User: A methionine at the very tip of the chain marks this site on a bacterial FeoA domain protein, alongside helical aspartates and hydrophobic strand residues. How do substitutions affect a nanobody placed against it?

Target: MSLTDVQGGKRVRFVAVDGGRVLQGRLAALGLVPGAEIQVVQNEGRGPVILSVGSSRMALGRGMADKILVI

Starting nanobody: QVQLQESGGGLVQAGGSLRLSCAASGSTSSIRTTGWYRQAPGKEREFVAAIKYNGRLFYADSVKGRFTISRDNAKNTVYLQMNSLKPEDTAVYYCAVNVKIGEYRTYWGQGTQVTVSS

Folding the sequences together gives this model.
């Protein structure tokens, strides 16, 4: 599933991104690499998805969140 | 509940092609993502490819350009076309679906063996 499908309060792992190497590099700089644990802090079904990776929090727009495959 | 049946595995020479099929039955309208994973002896299961209900495609870097995932909604079947096969593609290939029925759930098939000889 993608990040847009994950309920707030759940933990998932990064699997893949639908994007080229530039996007992959940007996500990697944020700690979003294959196998990384993601805590979904908030997902209200609209607006940004709030997540935590390591000690960092970030907001992803829903279009970007839909491109990130998790398990 | 969803049941998955993989098929299309077998023995093929390097450079050859195979098409895997994953036929889903049961509560198939709740499927959000169908994916392929593989596991070689002594290795961890790794991601290969996936297709979301909205048509978005995902591929592992190691298979991009060689493998194509597709879906036939009328048959509730997802295909993995594997071209330019290499010995390192040898593995048991598993189909998995992610469903949303209240909570997120994952269903796995039993796997199909793919063996690529040099």
């Amino acid at each position: 599933m993608s990040l847009t499908d994950v309920q707030g309060g759940k933990r998932v792992r990064f699997v893949a991104v639908d994007g080229g190497r530039v996007l992959q590099g940007r996500l990697a700089a944020l700690g979003l690499v294959p196998g990384a644990e993601i805590q979904v802090v908030q997902n209200e079904g609209r607006g940004p998805v709030i997540l935590s990776v390591g000690s960092s929090r970030m907001a992803l727009g829903r279009g970007m969140a839909d491109k990130i495959l998790v398990i | 509940q969803v049941q998955l049946q993989e098929s299309g595995g077998g023995l093929v020479q390097a450079g050859g092609s195979l098409r895997l099929s994953c036929a889903a039955s049961g509560s198939t309208s709740s499927i959000r993502t169908t994916g392929w994973y593989r596991q070689a002896p002594g290795k961890e299961r790794e991601f290969v490819a996936a297709i979301k209900y909205n048509g978005r495609l995902f591929y592992a870097d190691s298979v991009k350009g060689r493998f194509t995932i597709s879906r036939d909604n009328a048959k509730n079947t997802v295909y993995l076309q594997m071209n330019s096969l290499k010995p390192e593609d040898t593995a048991v290939y598993y189909c998995a679906v992610n469903v949303k029925i209240g909570e997120y759930r994952t269903y796995w098939g039993q796997g199909t063996q793919v063996t690529v000889s040099s």

Model: Every structure and binding effect here is computed, not measured. Numbering is sequential along each chain. Substitutions are always in the nanobody, and each mutant is compared with the baseline, the best design so far.

User: Y104, in CDR3, rests against target M1. What does Y104R do?

Model: Predicted affinity is essentially unchanged, so the baseline stays. Arginine also reaches M1, suggesting that this contact needs no aromatic ring.

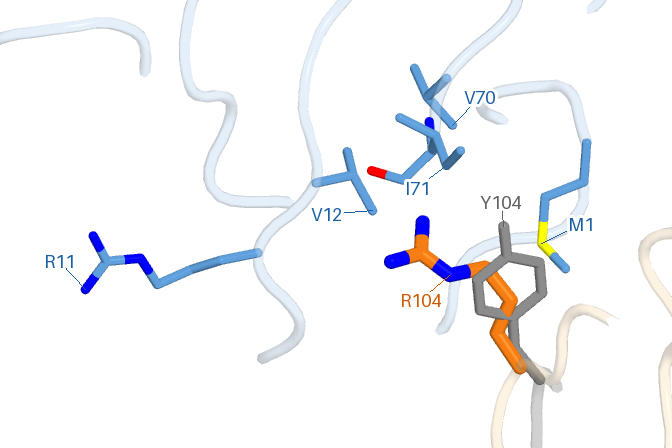
Y104R near target M1 and I71, with the old side chain gray, the new one orange and target residues blue. Dashes in these pictures mark polar contacts in a single prediction; some don't hold up in repeat predictions, and the text doesn't count them.

User: What about F58N+N98D? F58, in CDR2, covers target V17, D18, K67 and L69, while N98, in CDR3, hydrogen-bonds to the M1 backbone.

Model: This is expected to reduce affinity sharply. No reliable binding arrangement emerges. Small, polar asparagine probably covers that patch poorly, though N98D may contribute.

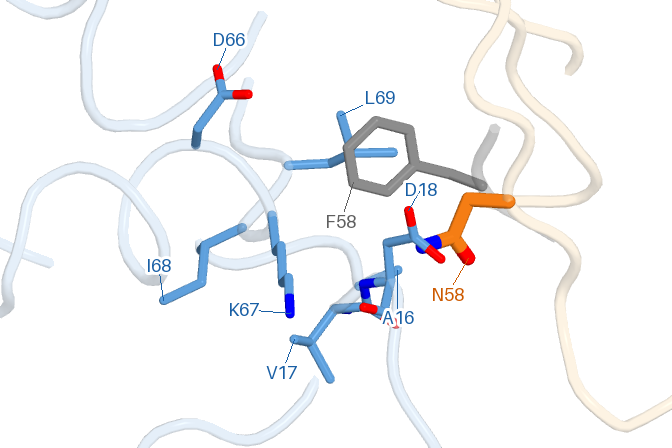
F58N near target V17, D18, K67 and L69.

User: And F58I+E103G? E103, in CDR3, has no lasting contact with the target.

Model: It comes out behind in the prediction. I58 retains only target D18 and L69. Nanobody K52 gains a bond to the target's D66 backbone but loses its S2 packing and D5 salt bridge, and nanobody N54 releases D66. Isoleucine may be too small a replacement, although the glycine could also matter.

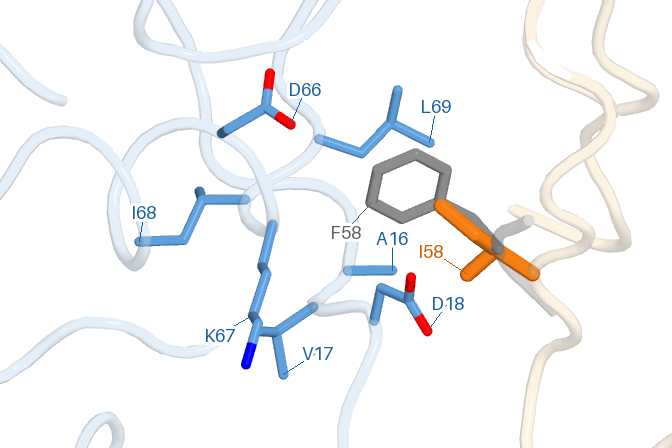
F58I near target D18, K67 and L69.

User: L57, in CDR2, grazes target D18. How does L57R+F58Q+Y104R fare?

Model: Predicted affinity drops steeply, and the complex becomes uncertain. Y104R is neutral alone, so the CDR2 changes are likelier causes, perhaps through loss of the ring at 58.

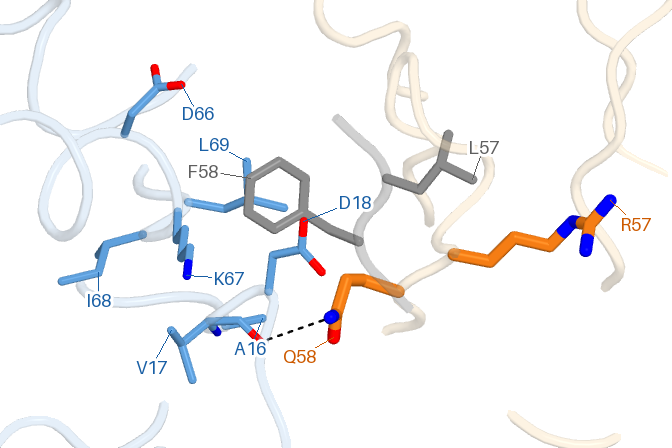
F58Q and L57R near target D18, K67 and L69.

User: In CDR2, K52 hydrogen-bonds to target S2 and forms salt bridges with D5 and D66. R56 pairs with target D18 and D66, bonds to the D66 backbone and leans on K67. What about K52R+R56F?

Model: It falls far behind in the prediction, with no dependable placement. Phenylalanine cannot pair with aspartates, and arginine may fit differently from lysine, but the effects are not separated.

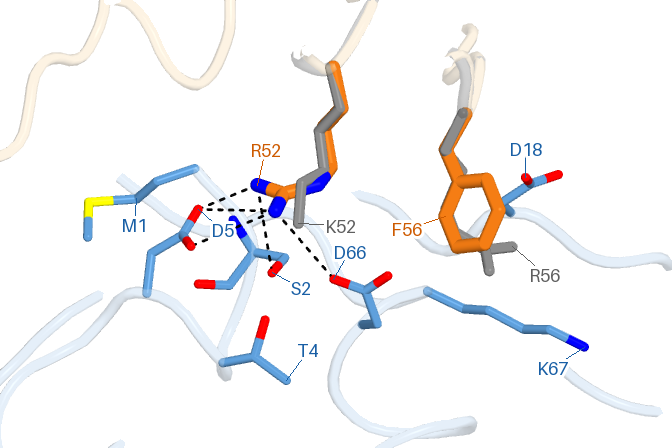
K52R and R56F near target S2, D5, D18 and D66.

User: What if R56P alone replaces that arginine?

Model: A large loss of affinity is expected. The model cannot settle on a complex. Proline removes the charge facing target D18 and D66 and may also distort CDR2.

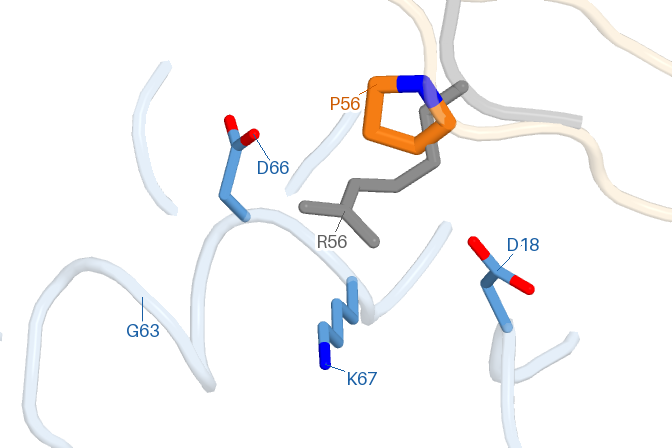
R56P near target D18, D66 and K67.

User: T33, in CDR1, brushes target M1 and L69. What happens with T33F+E103Y?

Model: The pair is expected to reduce affinity. Its placement is unreliable; a ring at 33 might crowd the interface, but the tyrosine cannot be excluded.

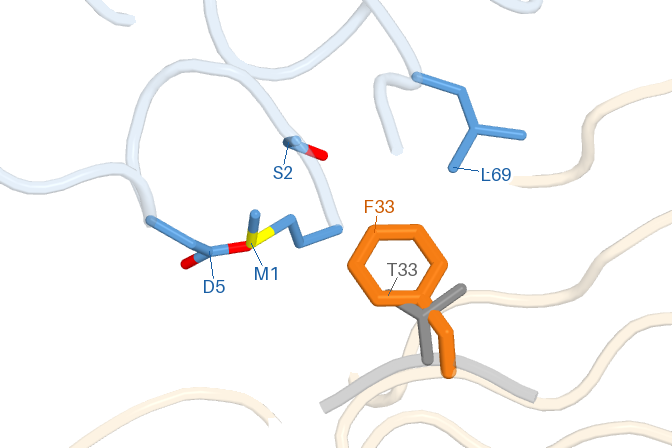
T33F near target M1 and L69.

User: And T33G+R56P, at positions facing target M1 and D66 respectively?

Model: This mutant comes out far behind in the prediction, without a trustworthy complex. R56P does that alone, so little can be learned about the glycine.

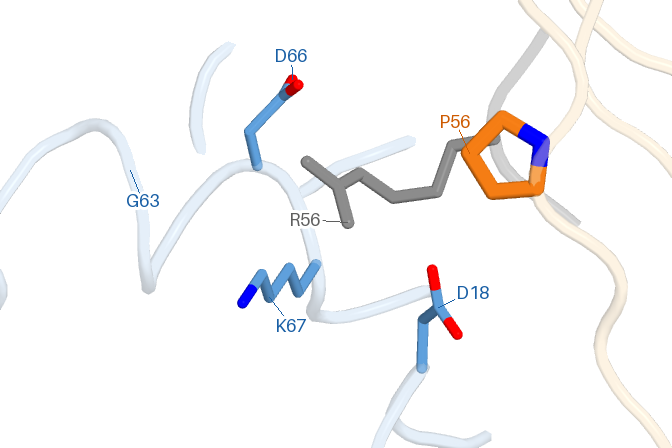
R56P near target D18, G63, D66 and K67.

User: How about K52D+E103Y+Y104K, replacing residues that contact target D5, D66 and M1?

Model: It is expected to reduce affinity greatly. No convincing arrangement is found. Aspartate at 52 would plausibly repel the target's aspartates, though the CDR3 changes may share responsibility.

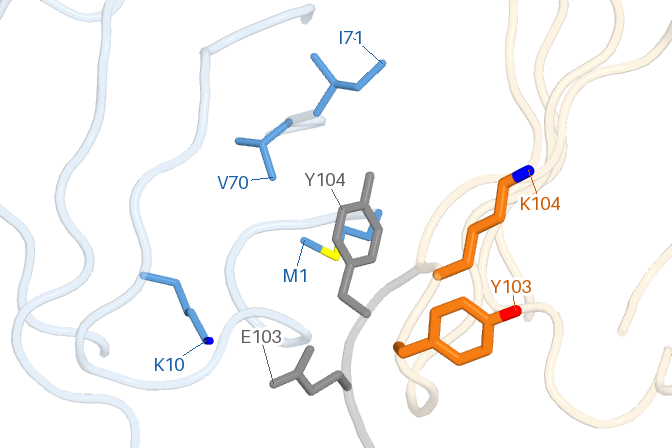
Y104K and E103Y, laid onto the earlier design's pose, near target M1, K10 and I71.

User: R32, in CDR1, forms a salt bridge with target D5. What does R32V do?

Model: It is expected to enhance affinity greatly and becomes the baseline. Valine nestles against target M1 and D5. Compact hydrophobic packing may be worth more here than an exposed salt bridge, especially as nanobody K52 already pairs with D5.

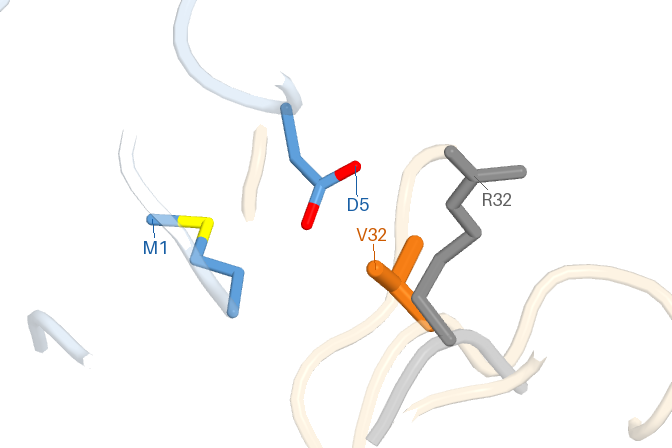
R32V near target M1 and D5.

User: Y53, in CDR2, lightly touches target D5. What about Y53F+R56N+L57I, which also changes the residues beside target D18 and D66?

Model: The prediction puts it far behind. None of the new residues holds a steady contact. Nanobody T106 and W108 pick up target I71, but V32, K52 and N54 lose links to target D5, T4 and D66, respectively. Losing the arginine may let the nanobody shift.

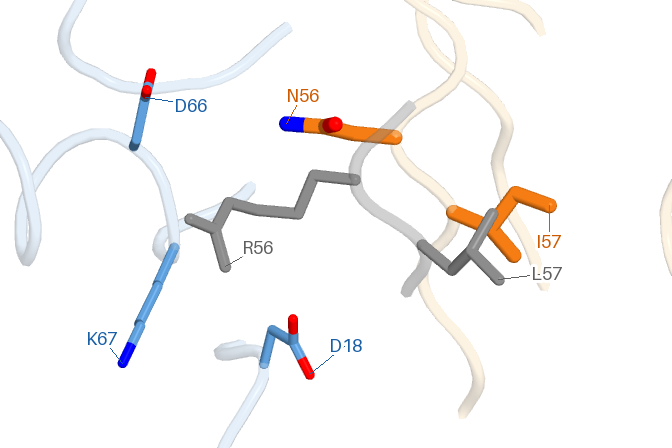
R56N and L57I near target D18, D66 and K67.

User: Y104 now lies against target M1, D5 and V6 and bonds to the D5 backbone, while F58 covers D18, K67 and L69. How does R56A+F58Y+Y104F do?

Model: Expected affinity falls heavily, and the binding mode is unresolved. The aromatic swaps are conservative, making the lost R56 salt bridges the likeliest cause.

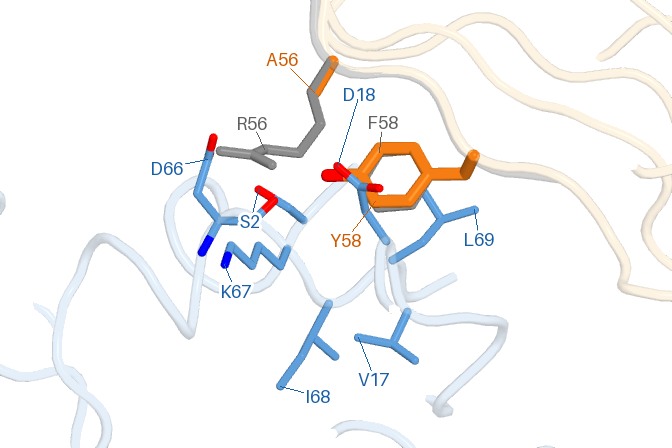
F58Y and R56A, laid onto the earlier design's pose, near target D18, D66 and L69.

User: G102, in CDR3, makes no regular contact. What of R56Y+G102Y+Y104F?

Model: It trails far behind in the prediction, with no credible complex. Tyrosine cannot supply the charge at 56, a probable reason, though it is not tested alone.

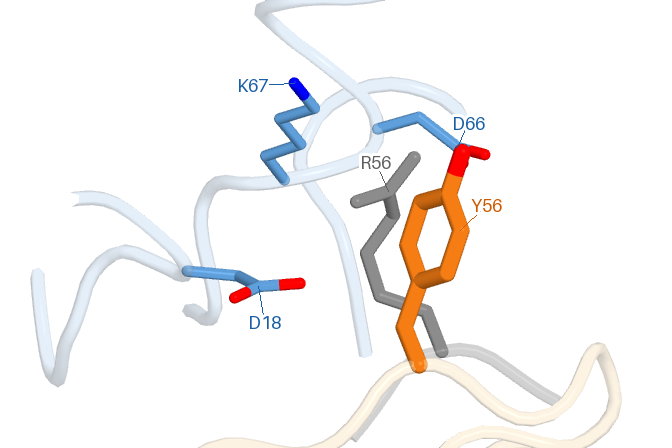
R56Y near target D18, D66 and K67.

User: And L57H+F58N, in the stretch facing target D18, K67 and L69?

Model: This is expected to reduce affinity severely. The nanobody's position is uncertain, as with the earlier F58N mutant, which points toward the missing ring without proving it.

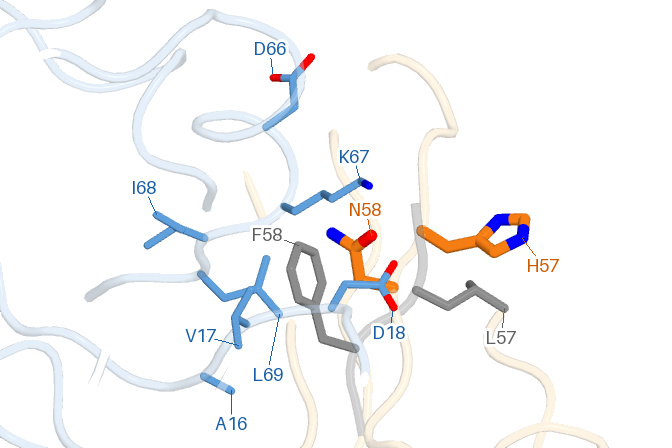
F58N and L57H near target D18, K67 and L69.

User: N98 bonds to the target's M1 backbone, and K100, also in CDR3, skims target D5 and Q7. What about N98Q+K100L?

Model: It comes out ahead in the prediction, and both substitutions join the baseline. Q98 keeps the M1 bond, lies against M1 and also bonds to the target's V70 backbone, while L100 has no steady partner. Glutamine's extra reach is a plausible explanation, but neither change is isolated.

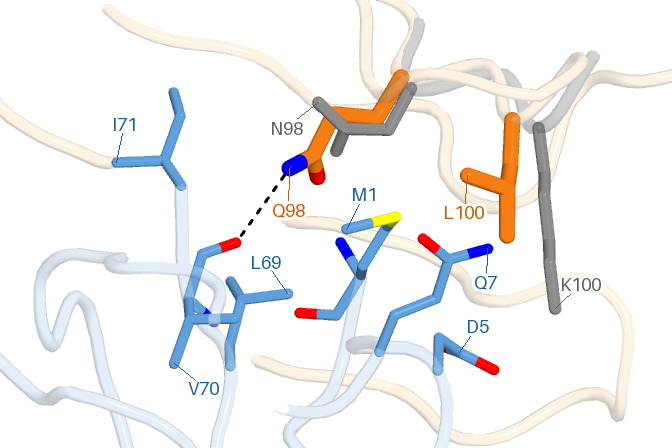
N98Q and K100L near target M1, D5, Q7 and V70.

User: What does Y53H+F58A do, given their contacts with target D5 and the L69 patch?

Model: Affinity is predicted to fall markedly, and no firm arrangement appears. Alanine would leave much of the patch uncovered; the histidine's share is unknown.

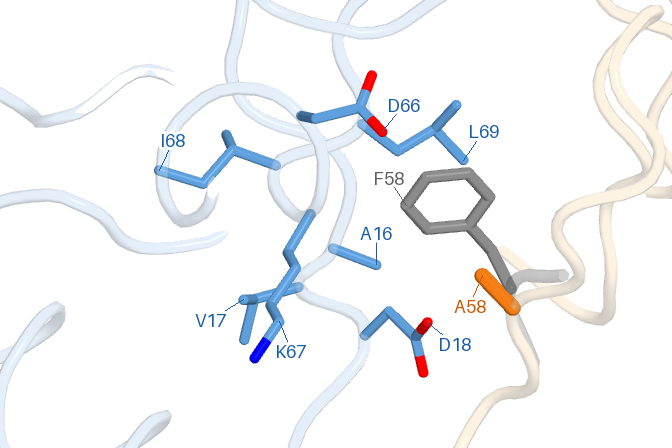
F58A near target D18, K67 and L69.

User: A50, in CDR2, sits against target L69, G102 now grazes Q7, and Y104 meets M1 and I71. How does A50P+G102P+Y104M fare?

Model: It lands far behind in the prediction. With no reliable complex, contacts cannot explain this, but the prolines may strain the backbone.

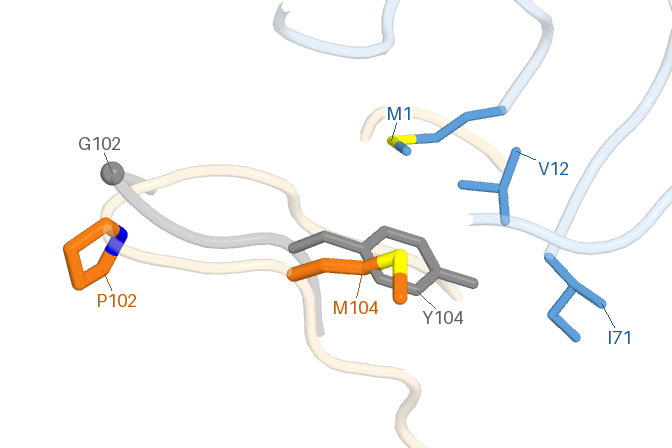
Y104M and G102P, laid onto the earlier design's pose, near target M1, V12 and I71.

User: K52 now bonds to target S2 and T4, besides D5 and D66. What about K52L+F58M?

Model: The pair is expected to reduce affinity substantially, leaving the placement in doubt. Leucine cannot make those polar links, and methionine lacks a flat ring; either could matter.

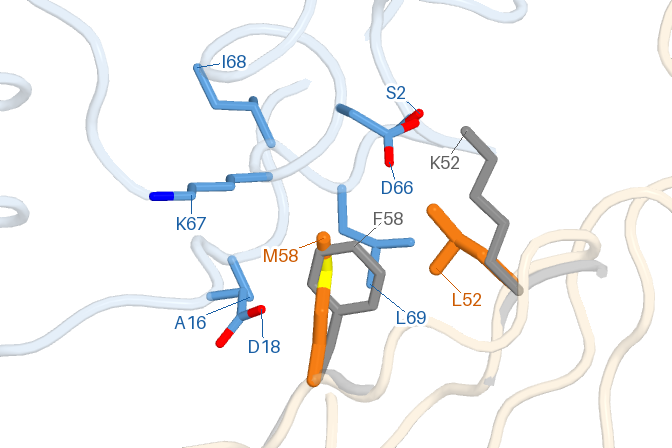
F58M and K52L, laid onto the earlier design's pose, near target S2, D66 and L69.

User: T28, in CDR1, and I101, in CDR3, have no steady contacts, while Y104 touches target M1 and I71. What does T28I+I101L+Y104R do?

Model: It is expected to enhance affinity and becomes the baseline. R104 keeps target M1, gives up I71 and bonds to the R11 backbone; I28 and L101 stay clear. That bond may help, but Y104R is neutral in the starting design, so the credit remains unassigned.

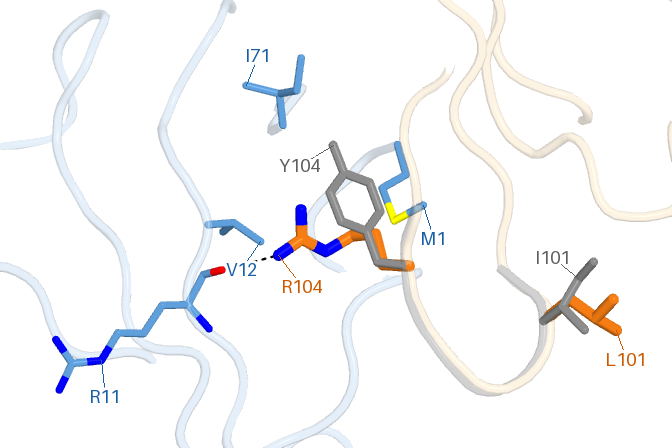
Y104R and I101L near target M1, R11 and I71.

User: Which design is best overall?

Model: The one carrying T28I+R32V+N98Q+K100L+I101L+Y104R comes out far ahead of the start in the prediction, with a confidently modelled interface.

Its sequence: QVQLQESGGGLVQAGGSLRLSCAASGSISSIVTTGWYRQAPGKEREFVAAIKYNGRLFYADSVKGRFTISRDNAKNTVYLQMNSLKPEDTAVYYCAVQVLLGERRTYWGQGTQVTVSS

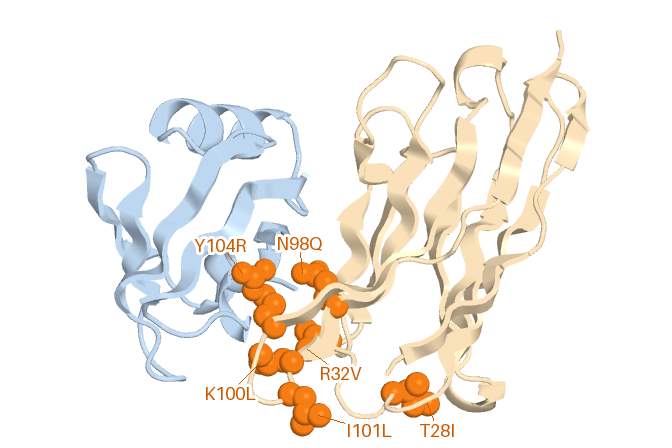
The final complex, with the target pale blue, the nanobody pale orange and side chains that differ from the start as orange spheres.

User: What does this target want from a binder?

Model: The predictions favor positive side chains at its aspartates: nanobody K52 for target D5 and D66, and R56 for D18 and D66, supported by N54. They favor phenylalanine at 58 over target K67 and L69, with framework F47 covering V15, A16 and L69. Around target M1, they favor a compact hydrophobic residue at 32, the clearest single gain. Glutamine at 98 and arginine at 104, both reaching the target's backbone, also appear suitable, though they improve predicted affinity only alongside other changes.

The predictions argue against replacing K52, R56 or F58, and against prolines in the binding loops. Every such mutant falls behind, although only R56P is tested alone.